# Nanobody design against a Rubrivivax beta-lactamase hydrolase domain-containing protein

Target sequence: MTEIHRLSPDYAAASHEVGADWAAVAAAGYRSVINHRPDHEDGPRQPTAAEIGERVRALGLAYAHQPVADLGFGADEVQALRELLAALPKPVLAFCRSGRRSTRLYEAVLNGLQPPEAEPEVQWLV

Starting nanobody, numbered sequentially along the chain: QVQLQESGGGLVQAGGSLRLSCAASGRTFSINQMGWFRQAPGKEREFVAAINFKYDFTYDADSVKGRFAISRDNAKNTVYLQMNSLKPEDTAVYYCAASDGTATLEDARNVDYWGQGTQVTVSS

Computed backbone of the complex, before any changes:
Amino acid sequence: MTEIHRLSPDYAAASHEVGADWAAVAAAGYRSVINHRPDHEDGPRQPTAAEIGERVRALGLAYAHQPVADLGFGADEVQALRELLAALPKPVLAFCRSGRRSTRLYEAVLNGLQPPEAEPEVQWLV
Amino acid sequence: QVQLQESGGGLVQAGGSLRLSCAASGRTFSINQMGWFRQAPGKEREFVAAINFKYDFTYDADSVKGRFAISRDNAKNTVYLQMNSLKPEDTAVYYCAASDGTATLEDARNVDYWGQGTQVTVSS
């Protein structure tokens, strides 16, 4: 299995090289895959999100495509990942080209979820 | 309001197949997820499978993985549960479920609408 960086019990990030063996991803206990790569980012050798989805779903994993073009993502992308994580079976493996976008996006989700020392409102847990 | 109508239940021998259907009617434009639960006699209602329309993915319980598949028609008002390699322990009433939200249907508290149920009986 390609190197996988566990960022929490619920979420891990990896480079696109994790796709060399989706069966190993399933055997490692992941229940869902998020593909953060836009299609055609690296030309014709890059499998499309649809092609990857067919392979991943055939192994019994949930699969979502949330393309994130670069590290300049904003609040909309952070909220979309938050909603995906509330919906998808855990643990989730996310990937992009190097894993950096998948990592930084999740770090942004976590920053928004810190316990509310400054926000004393009742928190809803998903 | 949303109404859900299941069909396709029945009696089948172990190893056989059935296909359940669930048709949604009413205010269906707000539905973001549809899925299936089941309840065997004397047991709690348990999650089987769901499809999330907003993010276009499916997920299922470990007990049915590889044997059951959820799908929808292109009109978005009907979902199906293809049930293969049926076992006696799959015997239950199967309920269609739907939600206006996107949070996982593995937690039944996220279900907004329930169907009436259809009986599936698997004999040995």

Every structure and binding outcome here comes from computation rather than experiment.

## The helix face

Consider Y55N, which is predicted to worsen binding sharply. In the starting design, Tyr55 of the binder's CDR2 hydrogen-bonds to target Glu83 and lies against Glu83 and Leu84. The variant cannot be placed on the target with confidence. Asparagine is polar too, but probably lacks the reach and surface to replace the ring.

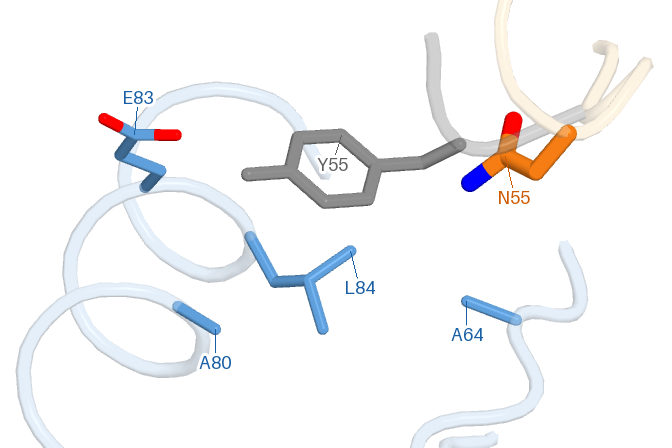
Y55N, laid onto the earlier pose near target Ala64, Ala80, Glu83 and Leu84, with the old side chain gray, the new one orange and target residues blue. These views use one predicted model apiece and draw its polar contacts as dashes; the text counts only contacts that most of the models share.

Carrying T104L, the nanobody is predicted to be a much weaker binder than the incumbent, the best design so far. Thr104 in CDR3 makes a backbone-to-backbone hydrogen bond with target Ala86 and rests against Ala87. Leucine yields no reliable complex, suggesting that a larger, purely nonpolar side chain suits this close approach poorly.

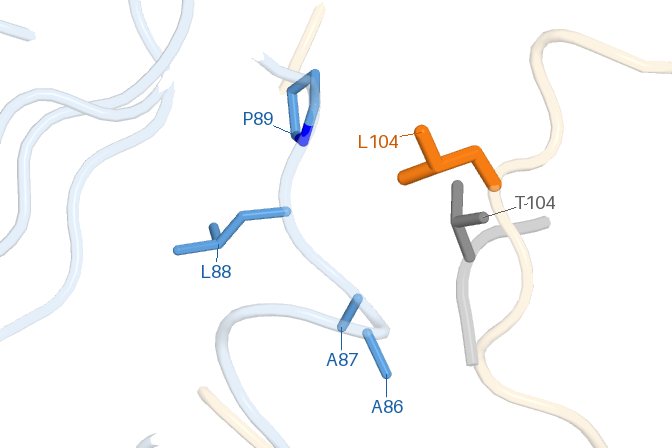
T104L beside target Ala86, Ala87, Leu88 and Pro89.

According to the prediction, F57N makes the binder far worse at holding the target. Phe57 in CDR2 covers target Ala87 and Leu88, neither of which offers a polar side chain for an amide to pair with. The variant's binding geometry is uncertain, plausibly because that nonpolar cover is gone.

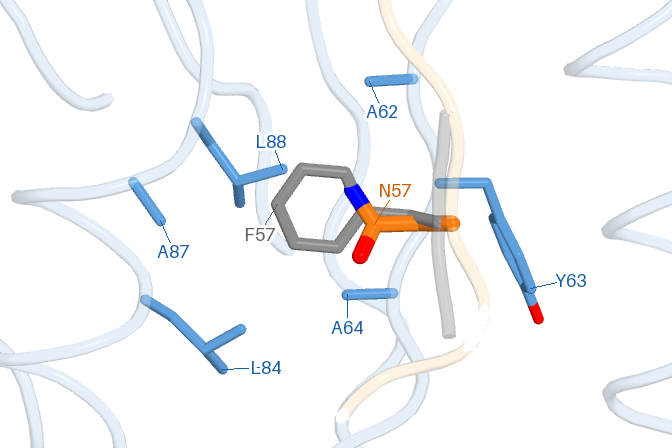
F57N, laid onto the earlier pose near target Ala62, Tyr63, Ala64, Leu84, Ala87 and Leu88.

F57M at the same position lowers predicted affinity steeply. Methionine keeps the nonpolar character that Phe57 presents to target Ala87 and Leu88, yet no dependable pose emerges. The flat, rigid shape of the ring appears to matter as well.

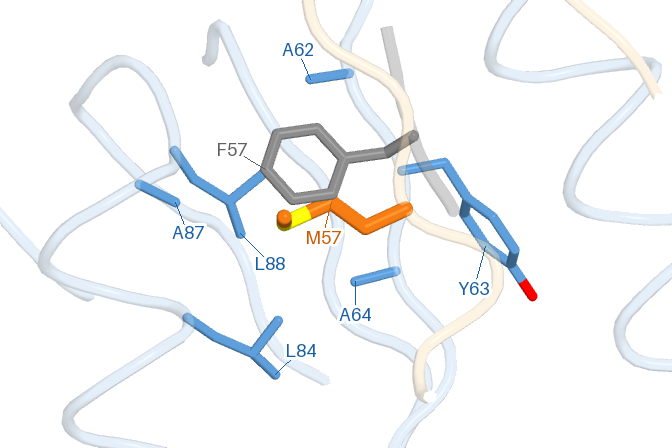
F57M beside target Ala62, Tyr63, Ala64, Leu84, Ala87 and Leu88.

## Along CDR2

The T58F variant is predicted to bind the target about the same. Binder Thr58 only grazes target Ala62, whereas phenylalanine leans against target Arg57. Aromatic rings can sit well against arginine, but this contact brings no evident gain, and Thr58 stays.

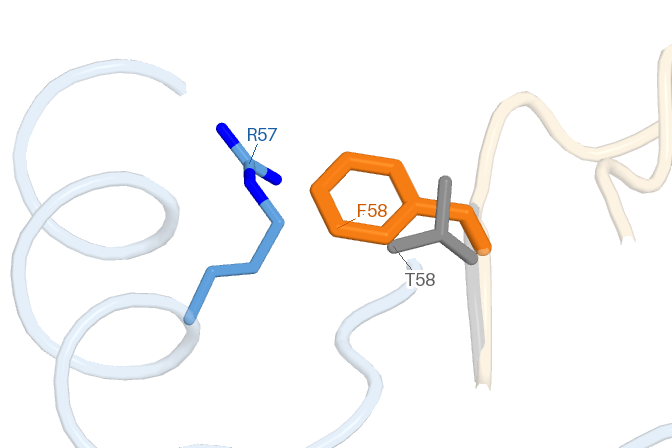
T58F beside target Arg57.

After Y55F and Y59N together, predicted binding deteriorates. Binder Phe55 contacts target Ala80, Glu83 and Leu84, but has no hydroxyl to bond with Glu83. Asn59 meets target Pro89, as Tyr59 does. Elsewhere, framework Asp62 loses its salt bridge to target Arg31. This variant alone cannot apportion the loss between the mutations.

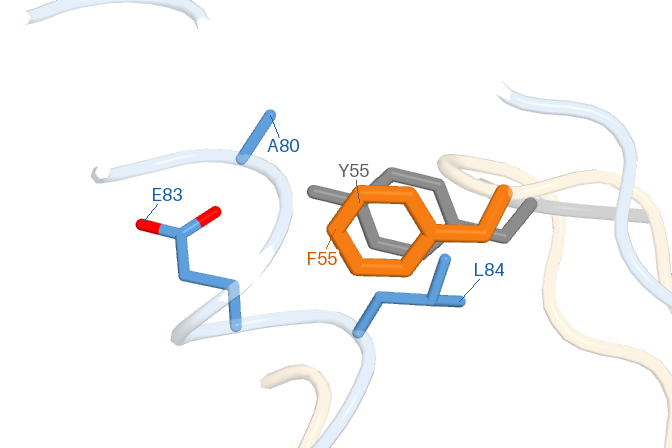
Y55F beside target Ala80, Glu83 and Leu84.

## Around target Ala87 and Pro89

Consider T104D, which is expected to weaken binding greatly. The incumbent's Thr104 sits against target Ala87 and bonds to the Ala86 backbone, while the aspartate variant has no trustworthy pose. A negative charge may be unwelcome at the end of this helix, where backbone carbonyl oxygens point outward.

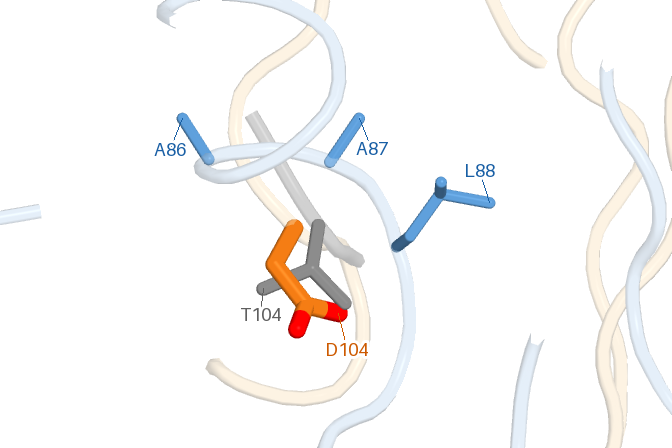
T104D, laid onto the earlier pose near target Ala86, Ala87 and Leu88.

Carrying F57Y, the binder is predicted to be far weaker than the incumbent. Only a hydroxyl is added to the ring that covers target Ala87 and Leu88, yet the complex can no longer be modelled reliably. Together with asparagine and methionine, this suggests a snug site that wants an entirely nonpolar ring.

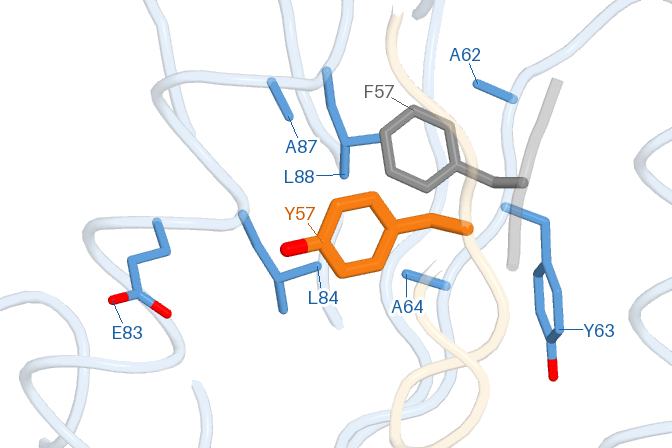
F57Y beside target Ala62, Tyr63, Ala64, Glu83, Leu84, Ala87 and Leu88.

According to the prediction, Y59I makes the binder better at holding the target. Both tyrosine and isoleucine at this CDR2 position lie against target Pro89, and framework Lys65 actually loses its hydrogen bond to the target's Gly60 backbone. A compact nonpolar side chain may fit the proline better, though the contacts do not explain the gain. The Y59I variant becomes the incumbent.

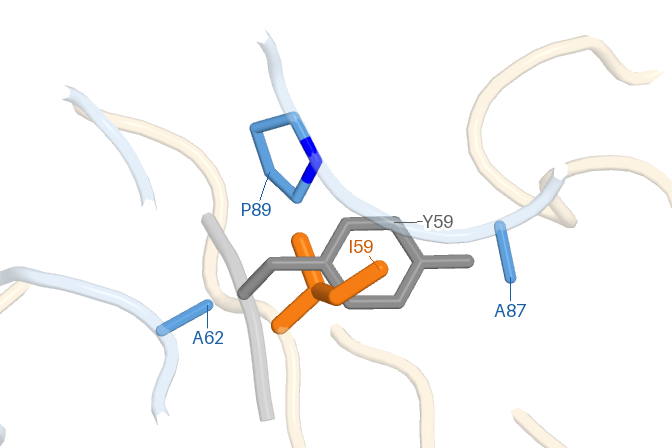
Y59I beside target Ala62, Ala87 and Pro89.

## Target Glu83 and Ala86

The mutation K54R lowers predicted affinity. Lys54 in CDR2 forms a salt bridge with target Glu83, and arginine forms one too. The bulkier charged group may fit less comfortably, but the contacts show no clear cause. Lysine stays.

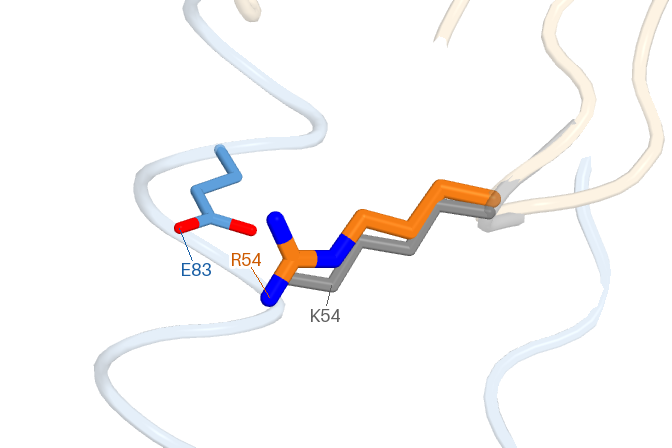
K54R beside target Glu83.

The T104P variant is predicted to bind much worse. In the incumbent, Thr104 hydrogen-bonds to the backbones of target Ala86 and Ala87. Proline still touches those residues but bonds to neither. It has no backbone NH to donate and no polar side chain, which likely accounts for the drop.

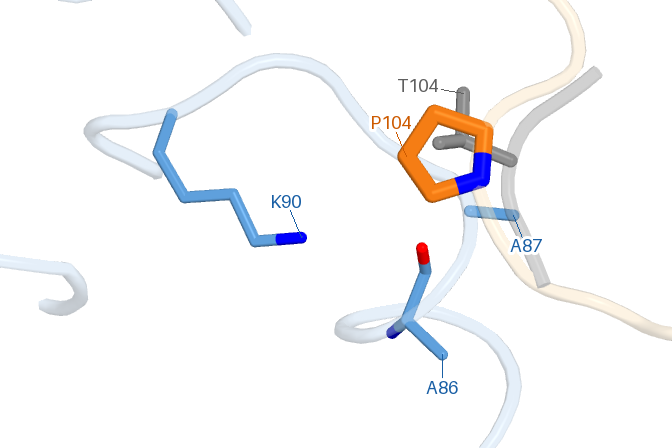
T104P beside target Ala86, Ala87 and Lys90.

After Y55F alone, modelled binding deteriorates. Phenylalanine preserves the binder's contacts with target Ala80, Glu83 and Leu84 and gives up the hydrogen bond to Glu83. This isolates the tyrosine hydroxyl as useful. The larger loss with asparagine, seen in the starting design, suggests the ring contributes too.

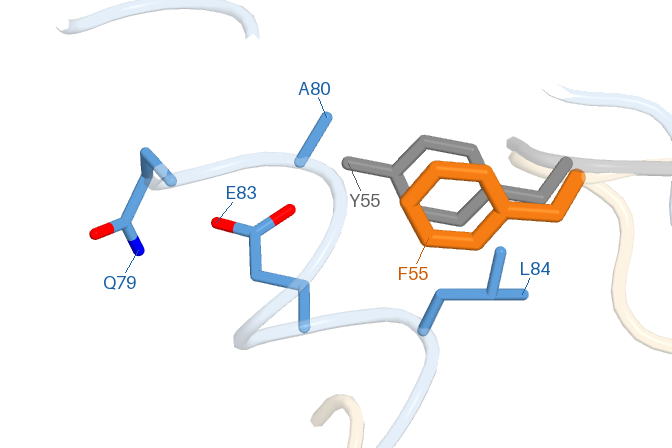
Y55F beside target Gln79, Ala80, Glu83 and Leu84.

## The CDR3 loop

Consider E106Y, which is predicted to worsen binding severely. Binder Glu106 makes only glancing contact with target Pro89, yet tyrosine leaves the pose in doubt. So slight a contact does not explain the result. The lost charge or the added bulk could be responsible.

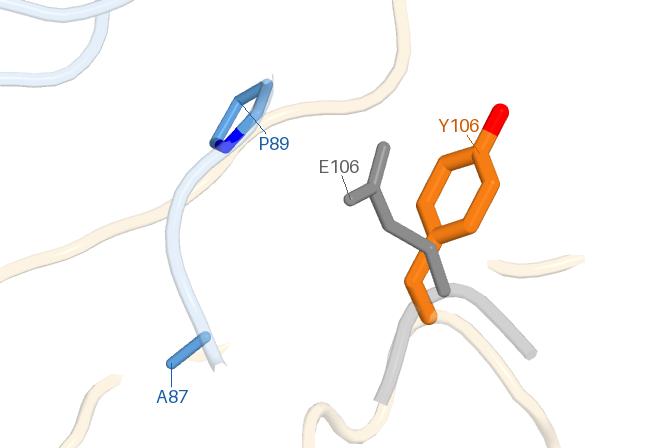
E106Y beside target Ala87 and Pro89.

Carrying T102F, the nanobody is predicted to be a stronger binder than the incumbent. Like Thr102, Phe102 rests against target Glu83, but it adds a backbone-to-backbone hydrogen bond with Ala87. Binder Glu106 also settles against target Pro89. Since a phenyl ring cannot itself supply that bond, it probably helps by reseating the loop. T102F is carried forward alongside Y59I.

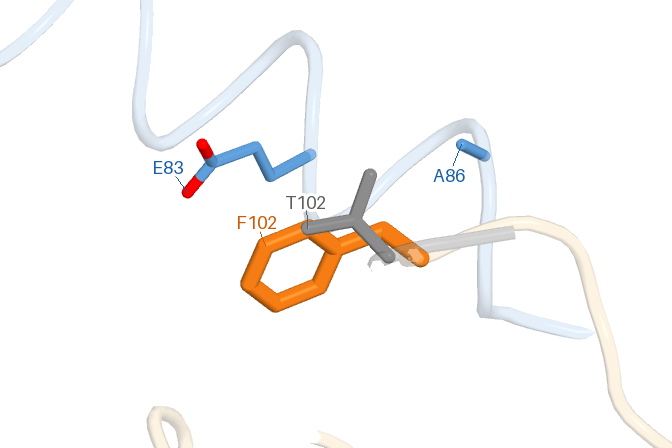
T102F beside target Glu83 and Ala86.

According to the prediction, A103P and T104N together make the binder better at holding the target. Binder Ala103 skims target Ala86, and Pro103 skims both Ala86 and Ala87. Asn104 keeps threonine's backbone bond to Ala86 and its contact with Ala87, but not the hydrogen bond to the Ala87 backbone. An unfavorable approach between binder Lys65 and target Arg31, both positive, also disappears.

Proline may stiffen the loop, while asparagine, unlike leucine, aspartate or proline at 104, is both polar and neutral. Neither mutation is tested alone, so the gain belongs to the pair, and both are kept.

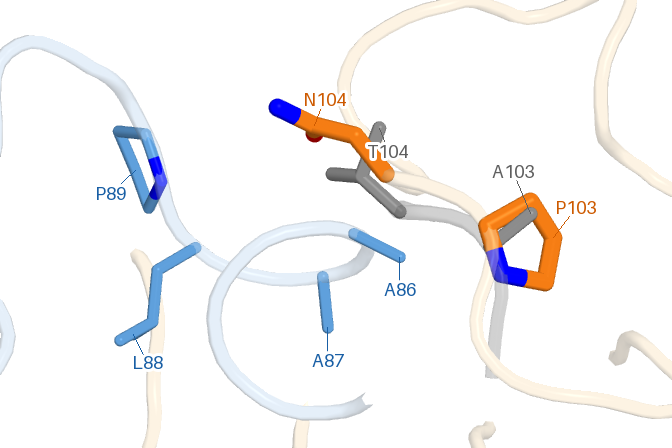
A103P and T104N beside target Ala86, Ala87, Leu88 and Pro89.

## What this target wants

The best design overall combines Y59I, T102F, A103P and T104N. It has a confidently modelled interface and is predicted to bind far better than the starting nanobody.

Final sequence: QVQLQESGGGLVQAGGSLRLSCAASGRTFSINQMGWFRQAPGKEREFVAAINFKYDFTIDADSVKGRFAISRDNAKNTVYLQMNSLKPEDTAVYYCAASDGFPNLEDARNVDYWGQGTQVTVSS

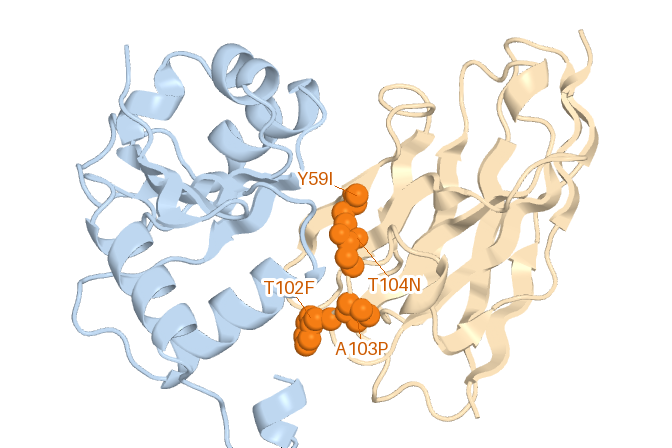
The final complex, with the target pale blue, the binder pale orange and side chains that differ from the start as orange spheres.

The predictions favor a CDR2 that combines polar contacts to target Glu83 with nonpolar cover beside it. Binder Lys54 supplies the salt bridge, and Tyr55 supplies both a hydrogen bond and a ring over target Ala80, Glu83 and Leu84. Binder Phe57 covers target Leu84, Ala87 and Leu88, while the compact Ile59 meets Pro89.

In CDR3, they favor a loop that bonds to the target's backbone, through Phe102 to Ala87 and through position 104 to Ala86. That position appears to need a small, neutral, polar residue, and the best version pairs Asn104 with Pro103. In the final model, binder Glu106 contacts target Pro89 and forms a salt bridge with Arg31, and binder Lys65 again bonds to the target's Gly60 backbone.

On the binder, the predictions argue most strongly against asparagine at 55; asparagine, methionine or tyrosine at 57; leucine, aspartate or proline at 104; and tyrosine at 106. Even the conservative K54R and Y55F carry a predicted cost, and a ring at 58 offers no clear benefit.